Side-chain changes in an antibody Fv modelled against a DUF4926 domain-containing protein

A strand histidine, met by both aromatic and acidic antibody side chains, marked the site on the target, a bacterial DUF4926 domain-containing protein. All structures and outcomes here were computed, and none was tested in the laboratory.

Target sequence: MELPCDVLLHNSLIGLKGTAGTLVRINEAGYYEVDLTFGDKTHRVMLPIADTVVIEREPQPAGIEADFEIER

Starting Fv: VH: EVQLLESGGGLVQPGGSLRLSCAASGFTFSSYAMSWVRQAPGKGLEWVSSINADGSEIYYADSVKGRFTISRDNSKNTLYLQMNSLRAEDTAVYYCARISGSGNDEMYPLDVWGQGTTVTVSS VL: QAVLTQPASLSASPGASASLTCTLRSGFIVLLWIIYWYQQKPGSPPQYLLRYQTDKYKQQGSGVPSRFSGSKDASANAGILLISGLQSEDEADYYCMIVDFSELVFGGGTKLTVL

Modelled complex:
Amino acid sequence: MELPCDVLLHNSLIGLKGTAGTLVRINEAGYYEVDLTFGDKTHRVMLPIADTVVIEREPQPAGIEADFEIER
Amino acid sequence: EVQLLESGGGLVQPGGSLRLSCAASGFTFSSYAMSWVRQAPGKGLEWVSSINADGSEIYYADSVKGRFTISRDNSKNTLYLQMNSLRAEDTAVYYCARISGSGNDEMYPLDVWGQGTTVTVSS
Amino acid sequence: QAVLTQPASLSASPGASASLTCTLRSGFIVLLWIIYWYQQKPGSPPQYLLRYQTDKYKQQGSGVPSRFSGSKDASANAGILLISGLQSEDEADYYCMIVDFSELVFGGGTKLTVL
Repeated sequence: MELPCDVLLHNSLIGLKGTAGTLVRINEAGYYEVDLTFGDKTHRVMLPIADTVVIEREPQPAGIEADFEIER
Repeated sequence: EVQLLESGGGLVQPGGSLRLSCAASGFTFSSYAMSWVRQAPGKGLEWVSSINADGSEIYYADSVKGRFTISRDNSKNTLYLQMNSLRAEDTAVYYCARISGSGNDEMYPLDVWGQGTTVTVSS
Repeated sequence: QAVLTQPASLSASPGASASLTCTLRSGFIVLLWIIYWYQQKPGSPPQYLLRYQTDKYKQQGSGVPSRFSGSKDASANAGILLISGLQSEDEADYYCMIVDFSELVFGGGTKLTVL
């Protein structure tokens, strides 16, 4: 998986359920660094690797709905 | 013992310049990202700037962009803050702080703080 | 609009507990964030207390007593610092912080008075 890359995220401890984001980095402290967009604002959050499922996304056409997903 | 010691504060007129230094000891300085955090008299903490371990990534608060320059000399275990075009609202105690965790790209708590150096910008 | 809002002051009795809140602005979902907490006593620099993301992902600062703990109130969109068994030396200013895109964002601080 080459970074950065578009992903779907699941983490039940934090409440992410197939949430769209961009995986930017895997850091040495045991976290994924992920960009998540809420409306028109993007934030960089740290998600624990041990409890976060990351699924690489294929590029998607406009109009596919996902949590916080913004059209390419 | 892990220590940070700031110096270079003082009284300066608006529009003036100061250069702050932070001497680090007791740890491998070149392995840690560093920050400057300031506190105006009677006010809360305000992040000013951060620099990663090798100096390749630098970040500034909007309030200081274009006026302040953070730098480091890893061979001298020293962090710097060059402050130009100083304003009255820059009056504060300036703290040097170590970002916990190793490596260039990690952001962790500020686990070691210096005692601070006072900058007063007044006519 | 401030990103992190803390009440300006709070008072509590010795031996009691204090619950210090750090409320995130609308558009920040508290469950996503690591909340960092710092203590500052008069005339001294701040000191790191702890960070809290979940009960599984938290870290106590070196030498910080276990009576200091973190939590969250998701319905209030707030991080919480709980100080139990209050002692007179806990009288201090307390700051919360988050990190977003390598920017450190502090709350305004709460002055805790132990009466």

Numbering is sequential along each chain, and residues without a heavy-chain or light-chain label belong to the target. Initially, H43 lay against light-chain F28, W33 and D100. Light-chain L32 occupied a hydrophobic patch, light-chain Q53 hydrogen-bonded to the M46 backbone, and light-chain K56 and Y57 engaged D51. The heavy chain reached A29 through CDR-H3. Each variant was built on and compared with the best design so far, the incumbent.

Variant 1 combined heavy-chain Y108→I with light-chain I34→T and was predicted to bind far worse. The CDR-H3 tyrosine had rested on A29 and hydrogen-bonded to its backbone, while the CDR-L1 isoleucine had covered Y31 and M46. Smaller replacements may have weakened both sites, but no reliable pose emerged.

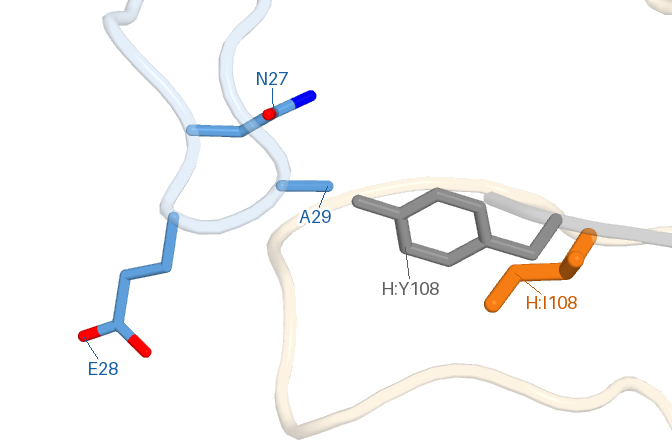
Heavy-chain Y108→I is shown with target N27, E28 and A29, the old side chain in gray, the new in orange and target residues in blue. In every panel, a dashed line is a polar contact in that particular model; the text follows the consensus of the predictions, so the two can differ.

Variant 2, with light-chain G27→Y and L32→R in CDR-L1, was also predicted to bind far worse. The glycine had only grazed F38 and H43, whereas the leucine had nestled among I14, L16, L36 and F38. Burying a charge there would probably be costly, although the new arrangement was uncertain.

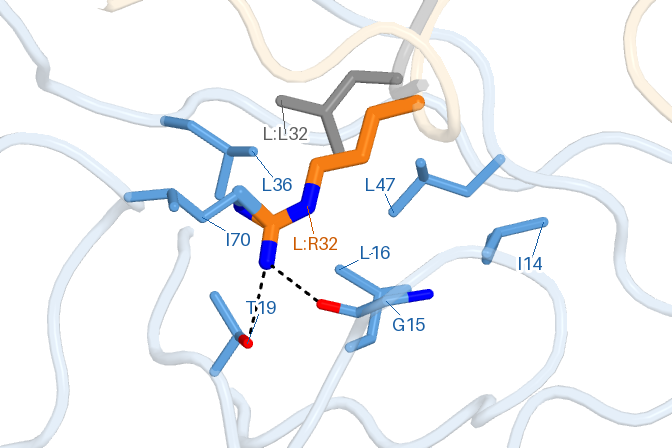
Light-chain L32→R is shown with target residues including I14, L16 and L36.

Pairing light-chain L32→R with Y57→I in variant 3 made predicted binding far worse. The CDR-L2 tyrosine had contacted L13 and P48 and hydrogen-bonded to D51, a bond that an isoleucine side chain cannot make. The antibody could not be placed reliably. The arginine shared with variant 2 was a likely cause, but was never tested alone.

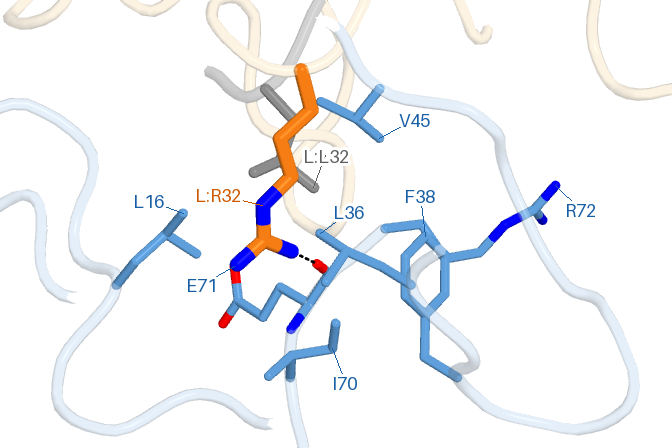
Light-chain L32→R appears with target residues including L16, L36, F38 and V45.

Variant 4 carried only light-chain D100→L and was predicted to bind far worse. This CDR-L3 aspartate had hydrogen-bonded to H43 and the R44 backbone. Leucine is similar in size but has no side-chain acceptor, which suggested that polarity mattered here, though its own contacts remained unresolved.

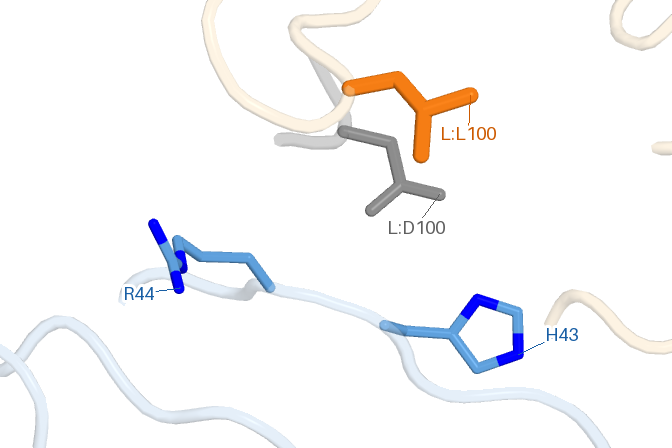
Light-chain D100→L is shown beside target H43 and R44.

With heavy-chain Y108→R and light-chain T54→D, variant 5 was predicted to bind far worse. The arginine gave up A29 and found no stable partner. The aspartate hydrogen-bonded to Y31, where threonine had merely brushed L13 and I14. Meanwhile, light-chain Q53 lost its bond to M46, light-chain L32 left L16, and light-chain K56 left L13. The new bond apparently could not offset these losses.

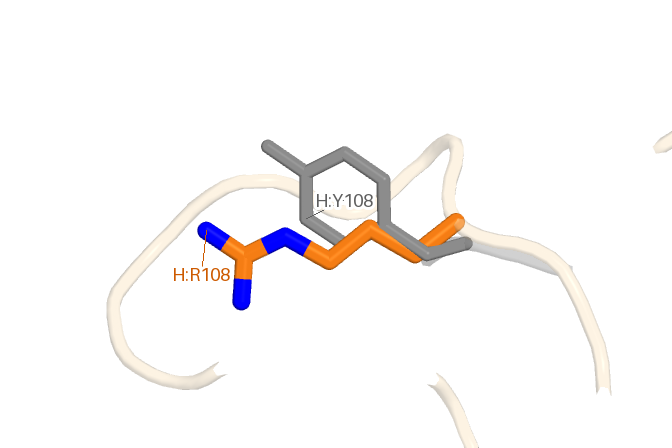
Heavy-chain Y108→R is shown with the old binder laid onto the new pose.

Variant 6 introduced light-chain L32→W and Q53→K, and predicted binding was far worse. Tryptophan may have crowded the patch around L36 and F38, while lysine may have been a poor substitute for the CDR-L2 glutamine beside M46 and P48. Without a dependable pose, both explanations remained tentative.

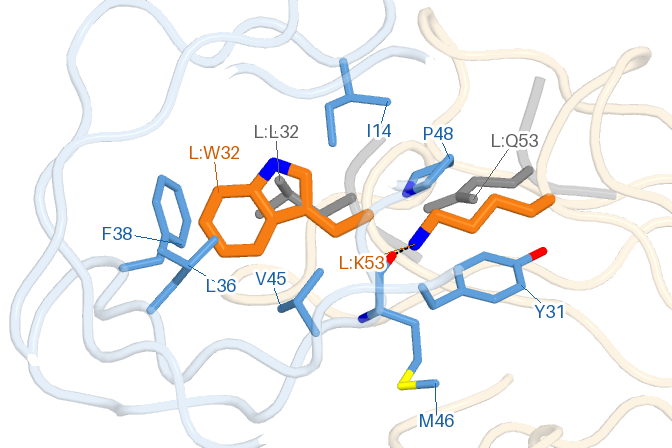
Light-chain L32→W and Q53→K appear with target residues including L36, F38, M46 and P48.

Light-chain Q53→I alone, in variant 7, was predicted to bind far worse. Glutamine had leaned on P48 and hydrogen-bonded to the M46 backbone. No trustworthy pose was obtained, but a branched hydrocarbon would plausibly leave that backbone group without a partner.

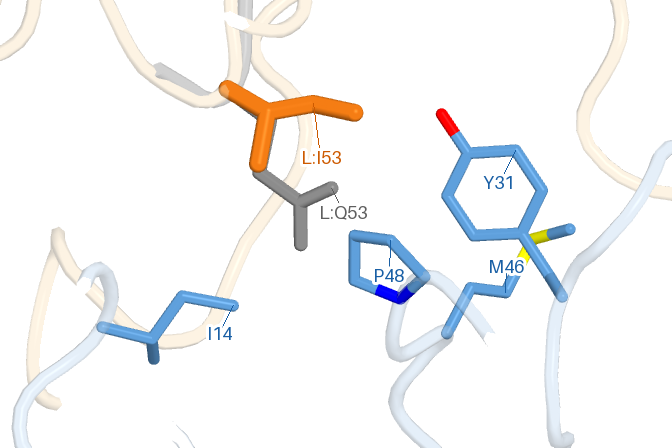
Light-chain Q53→I is laid onto the earlier design's pose, beside target I14, Y31, M46 and P48.

Variant 8 carried only light-chain S102→G and was predicted to bind better, becoming the incumbent. Neither residue at this CDR-L3 position held a target contact, and heavy-chain Y108 lost its packing against A29. The contacts did not explain the gain; glycine may have eased the loop's conformation.

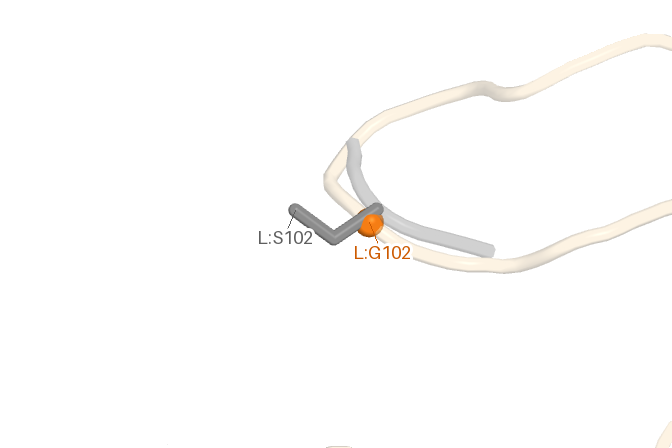
Light-chain S102→G is shown with no target residue close enough to draw.

Variant 9 combined heavy-chain I99→D and S102→K with light-chain F101→K and was predicted to bind better. In CDR-H3, position 99 stayed out of contact and the new lysine just reached E28. In CDR-L3, phenylalanine had spanned D35, T42, H43 and R44, whereas lysine kept only R44. However, heavy-chain G103 and E106 gained hydrogen bonds to E28, the latter also meeting N27. Closer engagement of CDR-H3 may explain the gain, and all three changes were carried forward.

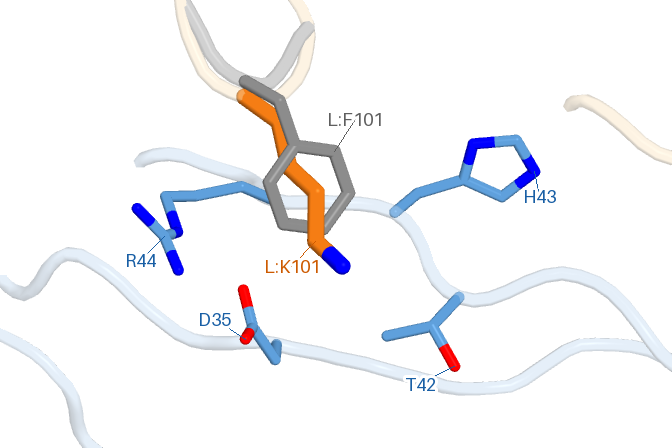
Light-chain F101→K is shown with target D35, T42, H43 and R44.

Heavy-chain P109→E and light-chain V99→A gave variant 10 better predicted binding and made it the incumbent. The heavy-chain position had no lasting contact before or after, and the light-chain position still only skimmed R44. Yet CDR-H3 traded its newly gained contacts for others: the heavy-chain N104 backbone hydrogen-bonded to R25, and heavy-chain D105 formed a salt bridge with R25 and lay against N27. Either change could have repositioned the loop indirectly.

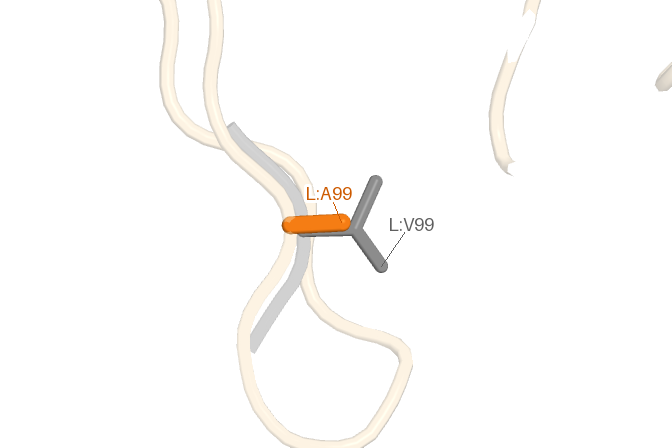
Light-chain V99→A is shown without target residues, none being near enough to draw.

Variant 11, with light-chain G27→R and Y57→N, was predicted to bind about as well as the incumbent and was not retained. Arginine reached K41, while asparagine kept P48 and hydrogen-bonded to Y31 in place of D51. Light-chain R51 also bonded to Y31, but heavy-chain M107 and light-chain I34 lost M46. Gains and losses seemed to cancel.

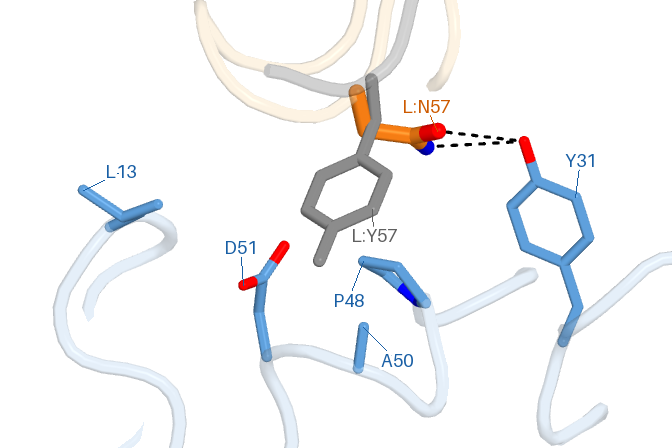
Light-chain Y57→N appears with target residues including Y31, P48 and D51.

For variant 12, light-chain F28→H, Y57→M and K101→I led to worse predicted binding. Histidine largely lost the phenylalanine's contact with H43. Methionine lay across G30, Y31 and P48 but lacked the D51 hydrogen bond. Isoleucine exchanged T42 for E33 and added a backbone bond to R44. Light-chain contacts with I14 and F38 also thinned, so weaker hydrophobic packing may have contributed.

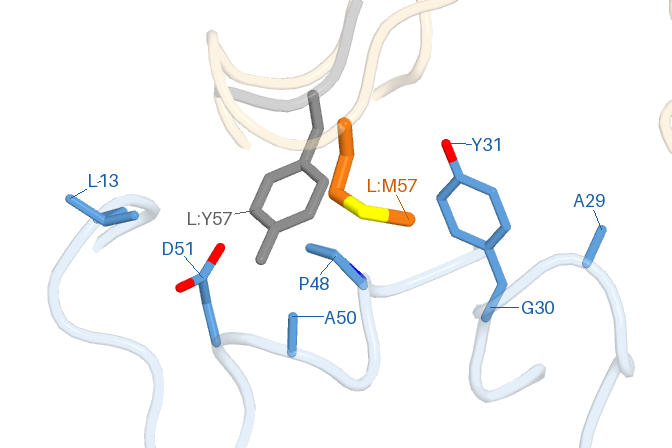
Light-chain Y57→M is shown with target residues including G30, Y31, P48 and D51.

Variant 13 carried light-chain L31→M, L32→S and Y57→F and was predicted to bind worse. Methionine preserved contact with I14, but the small, polar serine only skirted the patch that leucine had filled. Phenylalanine retained P48 while lacking the hydroxyl for D51. Either loss could have mattered, as could the departure of heavy-chain M107 from M46.

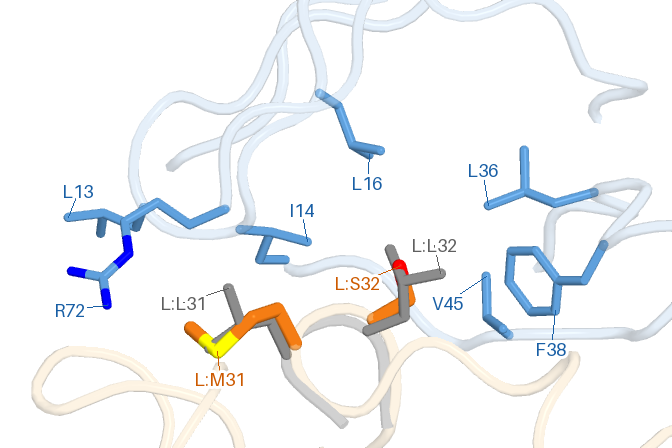
Light-chain L32→S and L31→M appear with target residues including I14, L16, L36 and F38.

Light-chain L32→V alone left predicted binding essentially unchanged in variant 14, and the incumbent stood. Valine kept I14 and F38 while giving up L16 and L36. A shorter aliphatic side chain thus appeared sufficient, even without covering the whole patch.

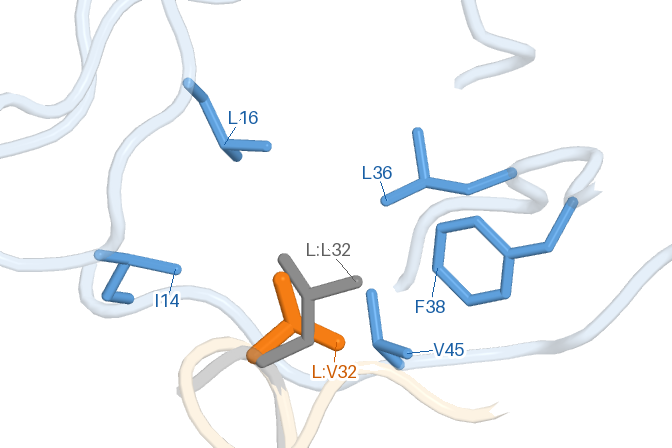
Light-chain L32→V is shown with target I14, L16, L36, F38 and V45.

Variant 15 combined heavy-chain N104→S and E106→F with light-chain K101→Y and was predicted to bind about the same, so it was not kept. Tyrosine hydrogen-bonded to D35 and extended the lysine's packing on T42 and R44 to D35 and H43. Conversely, heavy-chain positions 104 to 106 lost their bonds to R25, although heavy-chain E57 gained a salt bridge there. These shifts may have balanced.

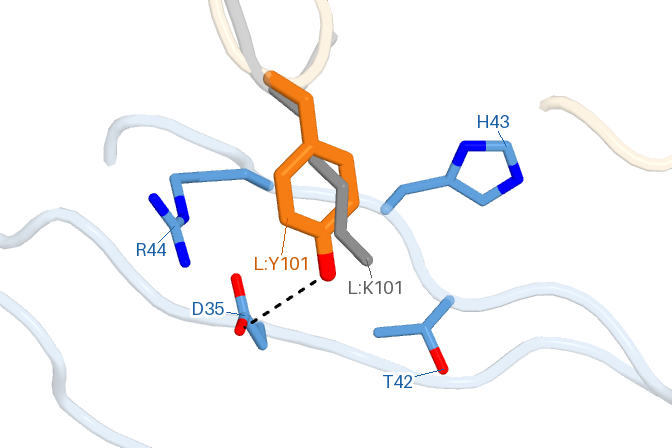
Light-chain K101→Y appears beside target D35, T42, H43 and R44.

With heavy-chain M107→F and Y108→L and light-chain D100→E, variant 16 was predicted to bind far worse. Glutamate preserved the aspartate's bonds to H43 and R44. In contrast, the methionine had covered A29, Y31 and M46, the tyrosine had also met M46, and their replacements made only glancing contact. This pointed toward the heavy-chain changes without clearing the glutamate.

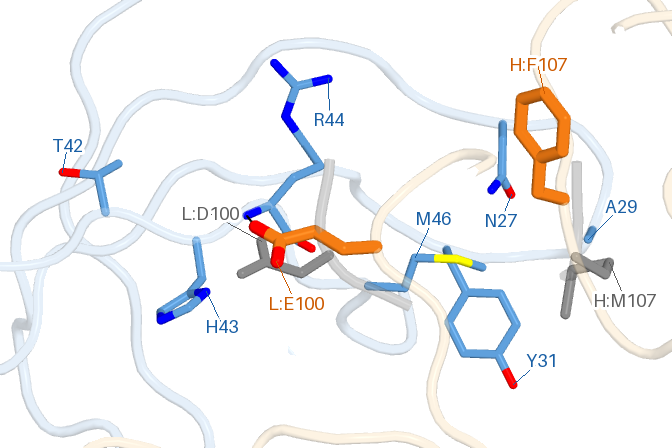
Light-chain D100→E and heavy-chain M107→F are shown with target residues including A29, Y31, H43, R44 and M46.

Variant 10 was the best design overall and was predicted to bind far better than the start. It carried heavy-chain I99→D, S102→K and P109→E and light-chain V99→A, F101→K and S102→G.

Final Fv: VH: EVQLLESGGGLVQPGGSLRLSCAASGFTFSSYAMSWVRQAPGKGLEWVSSINADGSEIYYADSVKGRFTISRDNSKNTLYLQMNSLRAEDTAVYYCARDSGKGNDEMYELDVWGQGTTVTVSS VL: QAVLTQPASLSASPGASASLTCTLRSGFIVLLWIIYWYQQKPGSPPQYLLRYQTDKYKQQGSGVPSRFSGSKDASANAGILLISGLQSEDEADYYCMIADKGELVFGGGTKLTVL

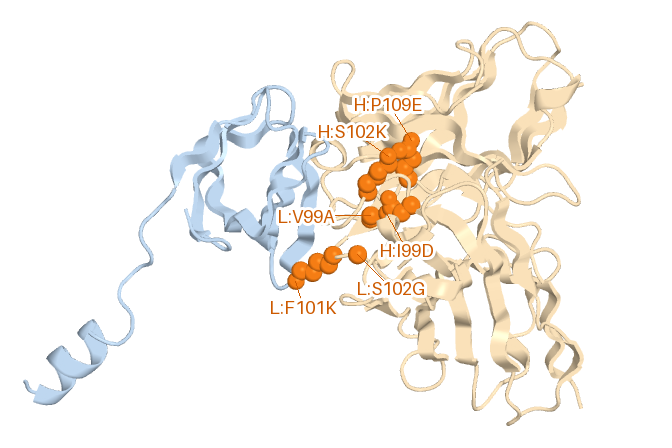
The final complex is shown with the target in pale blue, the binder in pale orange and side chains that differ from the start as orange spheres.

Taken together, the predictions favored polar partners for the target's strands: light-chain D100 for H43 and the R44 backbone, and light-chain Q53 for the M46 backbone. They also favored leucine or valine at light-chain position 32, against I14 and F38. Aromatic light-chain F28 and W33 flanked H43, while hydrophobic light-chain I34 and heavy-chain M107 and Y108 covered the region around M46. At light-chain position 57, variants with a hydrogen-bonding side chain fared better than those without, though always alongside other changes.

The predicted gains came from changes mostly outside direct contact, including glycine at light-chain position 102, and ended with acidic heavy-chain D105 and E106 facing R25. The clearest things to avoid were aliphatic replacements at light-chain positions 53 and 100. On the weaker evidence of combined changes, the predictions also disfavored charged, very bulky or small polar residues at light-chain position 32, and replacement of heavy-chain Y108.